# Tuning an antibody Fv against a bacterial glycine cleavage system H protein

The target is the bacterial glycine cleavage system H protein: MRYGNADIPEDLSYTKNHLWVAIRDGVCTLGWTDYIQSNAGDVNYVELPEKGTMVDLDEDFGSIETSKWVDRLYSPVKGEVIGVNGKVISQPDLINKAPFDEGWFVRIKPNSETDSQNLMSATEYLEYLKACEEGN

The starting Fv, numbered sequentially along each chain: VH: EVQLVESGGGLVQPGGSLRLSCATSGYTSDDYYIHWMRQAPGKGLEWVAGIDFKKETTSHNQRFMDRFTISVDKSTSTAYMQMNSLRAEDTAVYYCARTYDYGGGDDLSYFQVWGQGTLVTVSS VL: DIQMTQSPSSLSASVGDRVTITCRASQDIDGDLNWYQQKPGKAPKLLIYYAKFLQSGVPSRFSGSGSGTDYTLTISSLQPEDFATYYCQQDEYLPLTFGQGTKVEIK

This is the structural model for those sequences.
């Protein structure tokens, strides 16, 4: 589905901080949505944690700097970082070019299956975007 | 559910060729990787090659890359391995296996789904 | 290429025994180590991924540990169905490489 020109894949989950979340075999992959990367401008720098880092729910795990602003990245799950995308560290514009493909940030193994309670469906994220732009 | 079925094994003379097939089913997208492993009789496992099913980019164990090539046919959801200039040392069971697609490219290569294997025997 | 060395090459144990298998990588693989079980005439079956996480459907008597170059698979109480050959495999570097295997025989 789409919101304007922004793609919202239906097989992903989403956060209010504009992360997409792919959950496969108990592993969560996180990245920026097409909506946020298109509004943020060119990504110039990203800071990500190391493998083995433990994160809590809503804990800051990294940062992203664009031509327009600097933003923090917050974990939607409590768990351990088991993968870090070195490609976006060396080539940050992959986040703009392929937000759902090579533009991912980290993979987290959650401590429990209930850690995903704050996730939105694609439809819920679409309604969230509408509400944000209408009501401010 | 994801399933993998190898075929195309058999008896071939040294210097001959074979084409192995890995038919995939039960997967709703083409965002996955297929790898080939082999196991000589009574021996351990050896990685041969892998292919990104969607992008068709390949990775090869350099021991084989001049004789073995891999490809996919998206219309039939099938991966192939063309084996040329076969030698007696290539006698093995050949397995295909799938790496989970975690979205955004695969940096984790552990194999949850394997085929049952197809035997290749290279003998005069 | 990363060499994966398993120890021991084979062992015999009784039902109920604790079994420990080690895997050493020729360089640091940053936890990117997987364990497989293979029974005669069958394809390998994933047991443990990322050194320590149990694959879905695998009994809890299996566990993995380790970091850097040294990794361990433990079977806390050996069962008759655990007769098999066990392989470690690293996925930090290409080419992907497997250990030579450890054959576990039940007395």
């Amino acid at each position: 589905m789409r919101y304007g020109n922004a793609d919202i894949p239906e097989d992903l989950s989403y956060t209010k901080n504009h992360l997409w979340v792919a959950i496969r075999d108990g592993v969560c992959t996180l990245g920026w949505t097409d909506y946020i990367q298109s509004n943020a401008g060119d990504v110039n720098y990203v800071e990500l944690p190391e493998k083995g880092t433990m994160v809590d729910l809503d804990e800051d795990f990294g940062s992203i700097e664009t031509s327009k602003w600097v933003d923090r990245l917050y974990s939607p799950v409590k768990g351990e970082v088991i993968g870090v995308n070195g490609k976006v560290i060396s080539q940050p514009d992959l986040i703009n070019k392929a937000p759902f493909d090579e533009g991912w940030f980290v993979r987290i193994k959650p401590n429990s299956e209930t850690d995903s309670q704050n996730l939105m469906s694609a439809t819920e994220y679409l309604e969230y975007l509408k509400a944000c732009e209408e009501g401010n | 559910e994801v399933q993998l079925v190898e075929s195309g094994g058999g008896l071939v003379q040294p210097g001959g060729s074979l084409r192995l097939s890995c038919a995939t089913s039960g997967y709703t997208s083409d965002d996955y990787y297929i790898h080939w492993m082999r196991q000589a009789p009574g021996k351990g496992l050896e990685w041969v090659a892998g292919i990104d099913f969607k992008k068709e980019t390949t990775s090869h164990n350099q021991r084989f890359m001049d004789r073995f090539t891999i490809s996919v046919d998206k219309s039939t959801s099938t991966a192939y391995m063309q084996m040329n200039s076969l030698r007696a040392e290539d006698t093995a069971v050949y397995y295909c296996a799938r790496t989970y697609d975690y979205g955004g490219g695969d940096d984790l290569s552990y194999f949850q789904v394997w085929g049952q294997g197809t035997l290749v025997t290279v003998s005069s | 290429d990363i060499q994966m060395t398993q120890s021991p090459s084979s062992l015999s144990a009784s039902v109920g025994d604790r079994v420990t298998i080690t895997c050493r990588a020729s360089q640091d693989i940053d936890g990117d180590l997987n364990w497989y079980q293979q029974k005669p005439g069958k394809a390998p079956k994933l047991l443990i991924y990322y050194a320590k996480f149990l694959q879905s459907g695998v009994p809890s008597r299996f566990s993995g540990s380790g970091s850097g170059t040294d990794y361990t698979l433990t079977i806390s109480s050996l069962q008759p169905e655990d007769f098999a050959t066990y392989y470690c495999q690293q996925d930090e570097y290409l080419p992907l490489t497997f250990g030579q295997g450890t054959k576990v025989e039940i007395k």

All structures and binding effects here are predicted by computation, not measured at the bench.

## 1. Heavy L108Q, light D30W and light Y50L

This mutant ranks far lower than the starting design, which stays the best so far. Originally, heavy L108 rests against target R107, light D30 forms a salt bridge with target K51, and light Y50 covers target I82. The mutant has no reliable pose, so blame cannot be divided among the swaps.

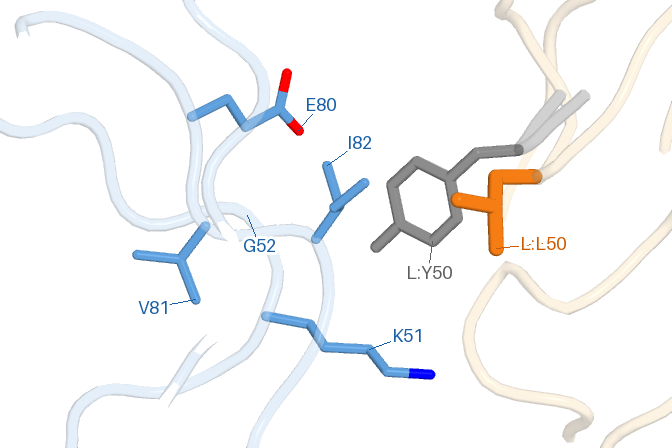
Light Y50L near target K51, E80 and I82, with the old side chain gray, the new one orange and target residues blue. Each close-up shows one of several predicted models, with close polar atoms joined by dashes; the text goes by what most predictions agree on, which may be fewer bonds.

## 2. Heavy Y102V, heavy D107G and light F53D

These swaps are predicted to impair binding severely. They remove the heavy Y102 ring from target R24, V27 and R107, the heavy D107 salt bridge to target R107, and the light F53 ring from target I82 and K109. No dependable pose emerges, perhaps because so much contact surface disappears.

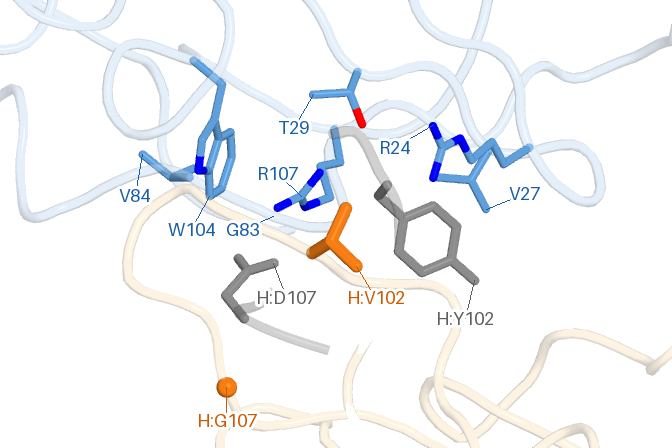
Heavy Y102V and D107G, laid onto the earlier pose, near target R24, V27, W104 and R107.

## 3. Heavy D101A, heavy G104L and light D30W

The combination ranks much lower, and its placement is uncertain. Heavy D101 and G104 originally make backbone hydrogen bonds to target R24 and W104, respectively. Leucine might crowd the CDR-H3 loop, but the light D30 salt bridge is also removed.

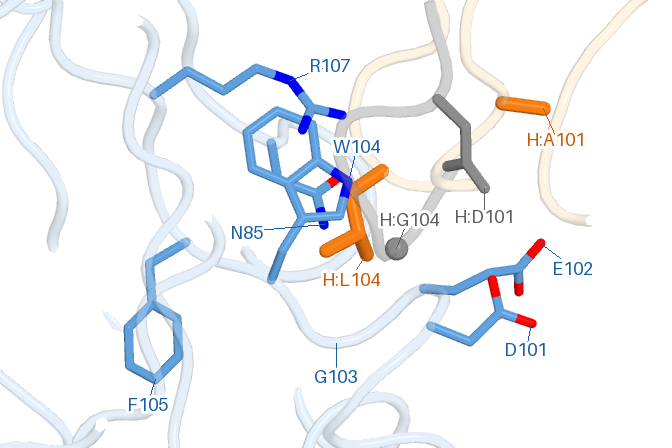
Heavy G104L and D101A, laid onto the earlier pose, near target D101, W104 and R107.

## 4. Heavy Y100F and light F53L

Predicted binding is badly impaired. Heavy Y100, which lies against target D25, loses its hydroxyl, and light F53 loses the ring touching target I82 and K109. Without a trustworthy pose, the contacts cannot explain why such mild swaps cost so much.

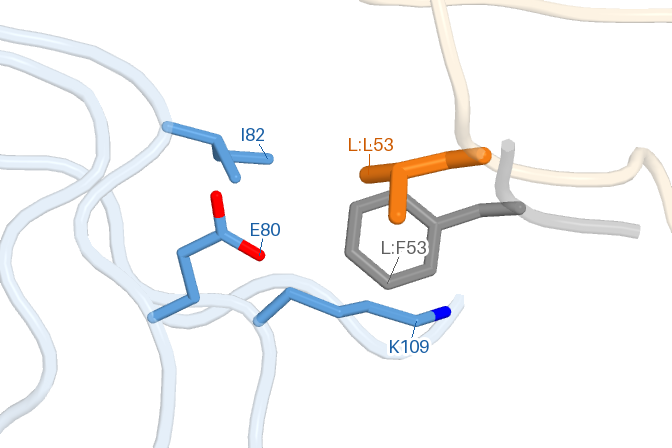
Light F53L beside target E80, I82 and K109.

## 5. Heavy G103S and heavy Y110N

This pair ranks far below the starting design. Heavy G103 makes a backbone hydrogen bond to target R107, while heavy Y110 only grazes target V27. The mutant cannot be placed with confidence, and either swap could be responsible.

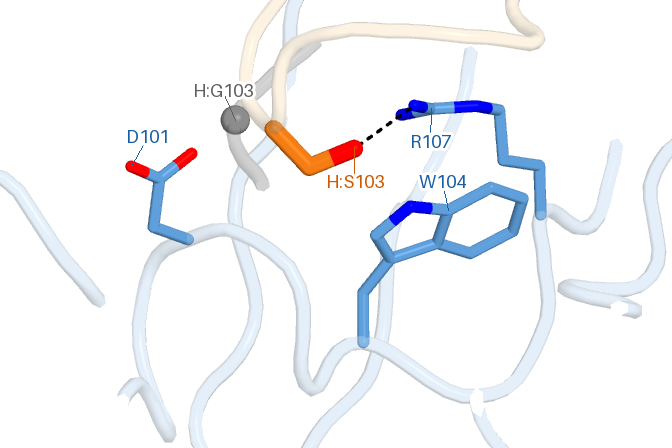
Heavy G103S near target D101, W104 and R107.

## 6. Heavy D101S

This swap is predicted to improve binding, giving a new best design so far. Serine loses the backbone hydrogen bond to target R24 and only brushes target R107, so the benefit seems indirect. Heavy R98 gains a salt bridge to target D25, and heavy Y102 moves from target V27 and R107 onto L12 and W20. A small, neutral residue may let CDR-H3 settle differently.

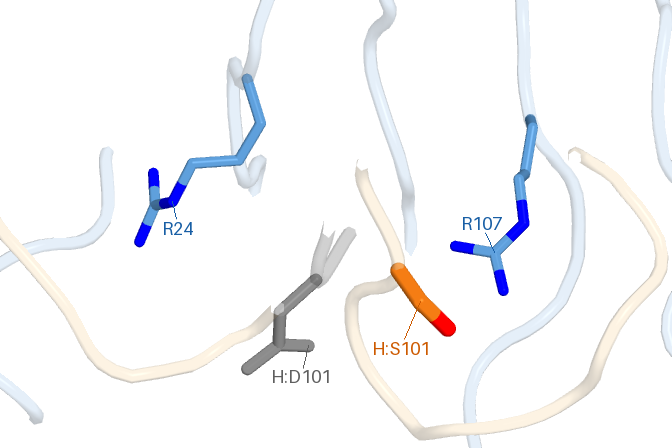
Heavy D101S with target R24 and R107.

## 7. Heavy Y102F and light F53L

The mutant ranks lower than the best design so far. Heavy F102 still sits against target L12, W20, A22 and T29, but lacks the hydroxyl that bonded to the target F100 backbone. Light L53 keeps target K109 but lets go of I82. Either loss could matter.

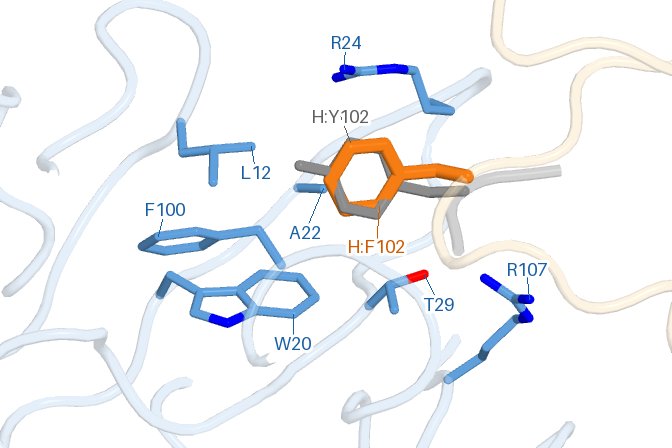
Heavy Y102F among target L12, W20, A22, T29 and F100.

## 8. Heavy S29D and light F53Y

Together these rank higher, and both are carried forward. Light Y53 in CDR-L2 stays against target K109 and trades contact with I82 for a hydrogen bond to E80. Heavy S29 only skimmed target R24, and its replacement has no lasting contact. The tyrosine hydroxyl is the likelier contributor, though it is not tested alone.

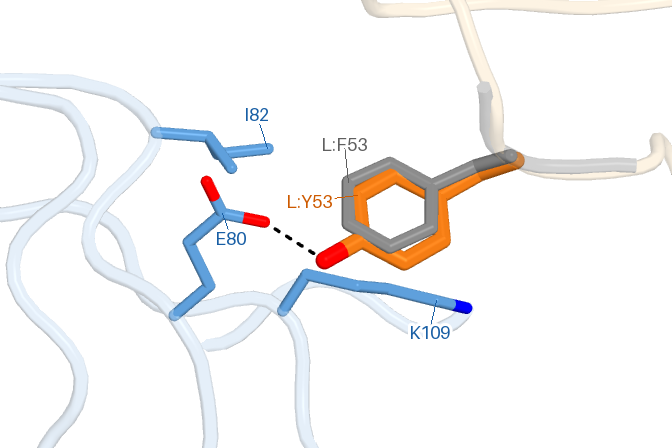
Light F53Y beside target E80, I82 and K109.

## 9. Heavy Y102G and light E92P

These swaps are predicted to impair binding. Heavy position 102 loses its hold on target L12, W20, A22 and R107, and light position 92 loses its salt bridge to target K51. The pose shifts, and new salt bridges, such as heavy K54 to target D101, apparently do not compensate.

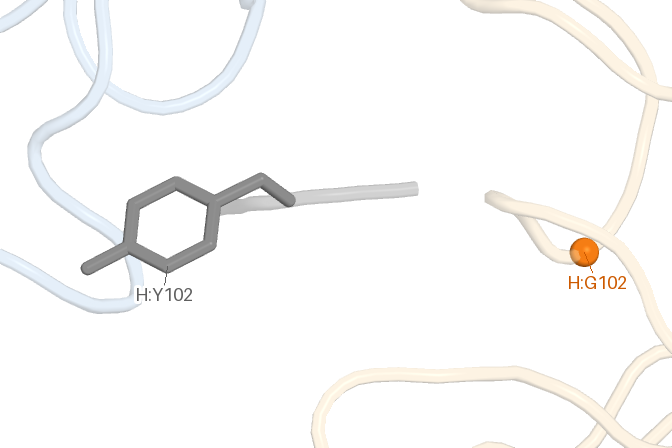
Heavy Y102G, with the old binder laid onto the new pose and no target residue close enough to draw.

## 10. Heavy T99S, heavy G103R and light G31F

This mutant ranks higher and becomes the best design so far. The pose shifts, and heavy R103 takes over the patch around target L12, W20, A22 and T29, adding a salt bridge to D11 and hydrogen bonds to F100 and R107. Heavy Y102 moves onto target R24. Light F31 leans on target K51, where glycine had no steady contact, and heavy position 99 stays uninvolved. Filling both glycine sites plausibly helps, but their shares are unknown.

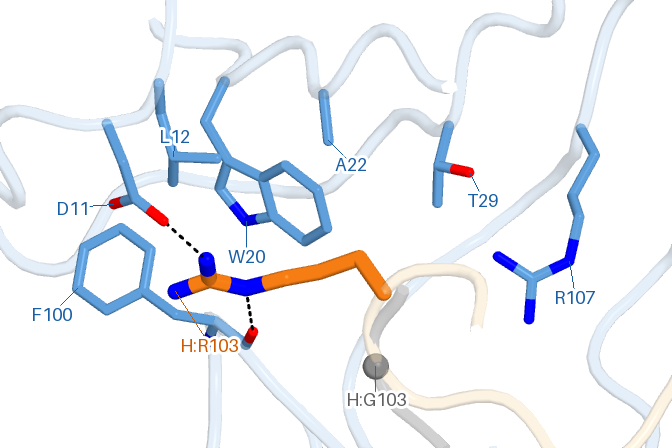
Heavy G103R with target D11, L12, W20, A22, T29, F100 and R107.

## 11. Heavy G104R and heavy D107T

The ranking drops sharply, with no credible pose. Beforehand, heavy G104 bonds through its backbone to target W104, and heavy D107 pairs with target R107. Adding an arginine while removing an acid may be unfavorable so close to that positive charge.

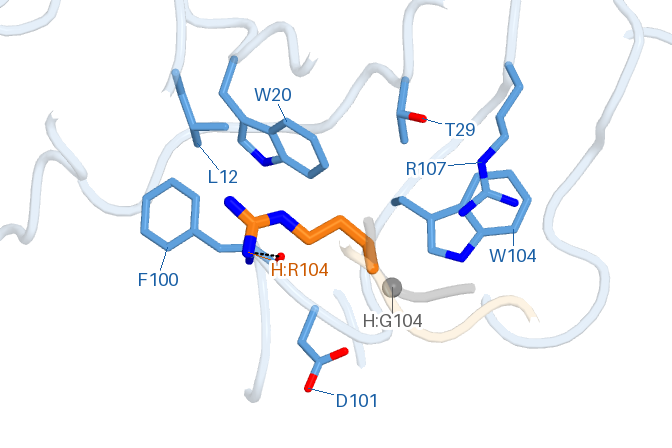
Heavy G104R near target D101, W104 and R107.

## 12. Heavy R103P and light K52H

Binding is predicted to improve, and both swaps are kept. Heavy P103 gives up target D11, L12 and F100, but nestles against W20, A22, R24 and T29 and retains the backbone bond to R107. Light H52 replaces a salt bridge to target E80 with a hydrogen bond. Nearby, heavy D31 takes over from heavy D29 in pairing with target R24, and heavy G104 gains a backbone bond to target D101. Proline may stiffen the loop in a useful shape, although the histidine could also contribute.

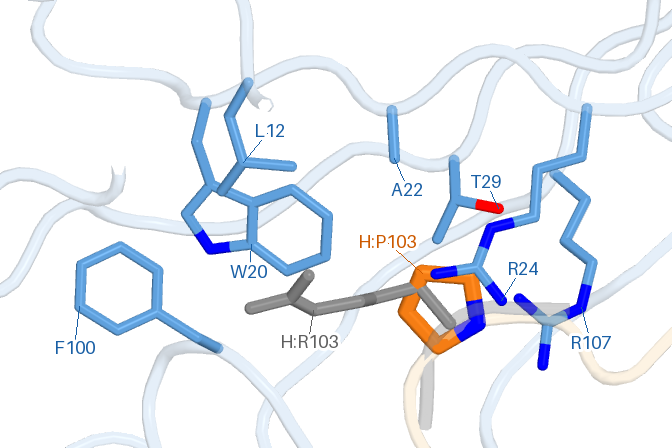
Heavy R103P against target W20, A22, R24, T29 and R107.

## 13. Heavy D31N, heavy Y102K and heavy L108Y

This trio ranks far lower than the best design so far. Heavy N31 holds target R24 through a backbone hydrogen bond instead of a salt bridge. Heavy K102 abandons target R24, V27 and R107, perhaps repelled by the arginines. Heavy Y108 extends from target I82 to V27 and R107, but the extra contact does not rescue the mutant.

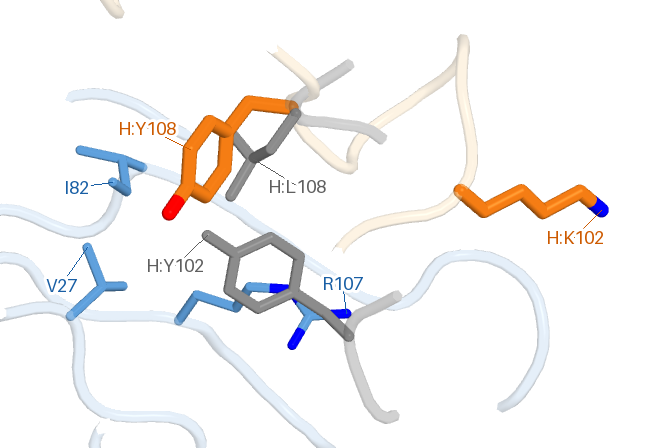
Heavy Y102K and L108Y, with the old binder laid onto the new pose, near target V27, I82 and R107.

## 14. Light Y50L and light Y53R

A large impairment of binding is predicted. Light Y50 spans target K51, E80 and I82 and hydrogen-bonds to the G52 and V81 backbone, whereas leucine reaches only I82. Light R53 forms a salt bridge with target E80 and stays against K109, but light Y49 loses its bond to that lysine. The tyrosines' mix of flat surface and hydroxyl seems to suit this area better.

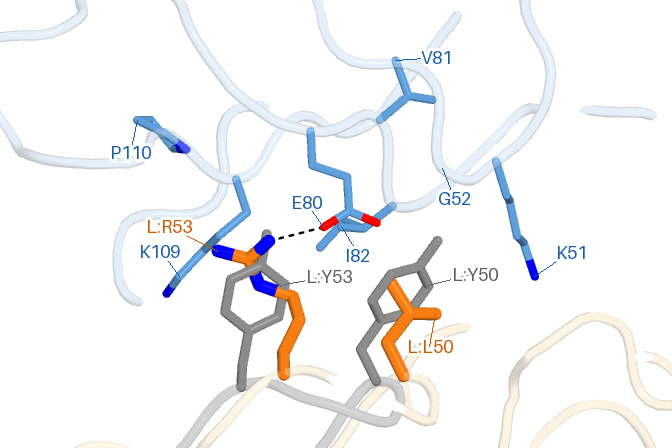
Light Y50L and Y53R near target K51, G52, E80, V81, I82 and K109.

## 15. Heavy K55D

The mutant ranks about the same and is not carried forward. The CDR-H2 salt bridge to target D101 disappears, and the aspartate finds no steady partner. That ion pair therefore seems to contribute little.

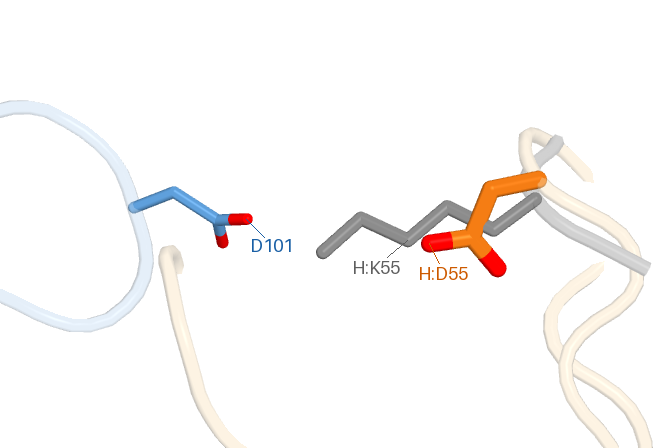
Heavy K55D with target D101.

## 16. Heavy G105E and light Y49D

This pair ranks lower and is dropped. Heavy G105 lightly touches target W104 and R107, while the glutamate only grazes R107. Light D49 loses the framework tyrosine's hydrogen bond to target K109, probably because it is too short. Heavy G104 also releases target W104, and heavy L108 leaves target I82. Neither new acid makes a salt bridge.

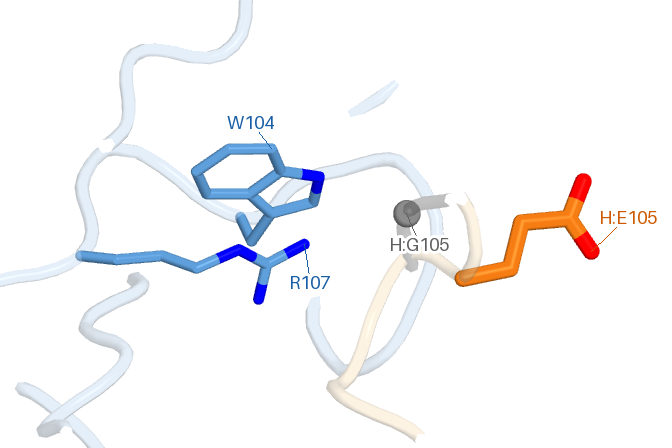
Heavy G105E near target W104 and R107.

## The best design and what the target wants

Mutant 12 is the overall best, ranking far above the start with a confidently predicted interface. It carries heavy S29D, T99S, D101S and G103P, plus light G31F, K52H and F53Y.

Its sequence: VH: EVQLVESGGGLVQPGGSLRLSCATSGYTDDDYYIHWMRQAPGKGLEWVAGIDFKKETTSHNQRFMDRFTISVDKSTSTAYMQMNSLRAEDTAVYYCARSYSYPGGDDLSYFQVWGQGTLVTVSS VL: DIQMTQSPSSLSASVGDRVTITCRASQDIDFDLNWYQQKPGKAPKLLIYYAHYLQSGVPSRFSGSGSGTDYTLTISSLQPEDFATYYCQQDEYLPLTFGQGTKVEIK

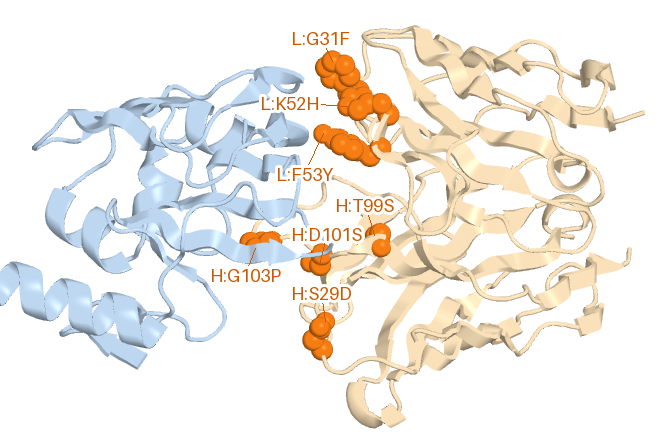
The final complex, with the target pale blue, the binder pale orange and side chains that differ from the start as orange spheres.

In CDR-H3, the predictions favor a small, neutral serine at heavy 101, the only gain traced to a single swap. They also favor tyrosine at heavy 102 against target R24, V27 and R107, proline at heavy 103 over target W20, A22 and T29, and glycine at heavy 104 for backbone bonding. Aspartates at heavy 31 and 107 complement target R24 and R107.

On the light chain, they favor tyrosines at 49, 50 and 53 and histidine at 52, covering target E80, I82 and K109 with rings that can hydrogen-bond. Target K51 is best served by light F31 alongside the acidic light D30, D32 and E92.

The predictions argue against removing those tyrosines, enlarging heavy G104 or neutralizing the acids facing the target's arginines, though these warnings all come from combined swaps. Salt bridges alone are a poor guide: the one from heavy K55 appears dispensable, and new ones fail to rescue mutants that lose well-placed aromatic rings.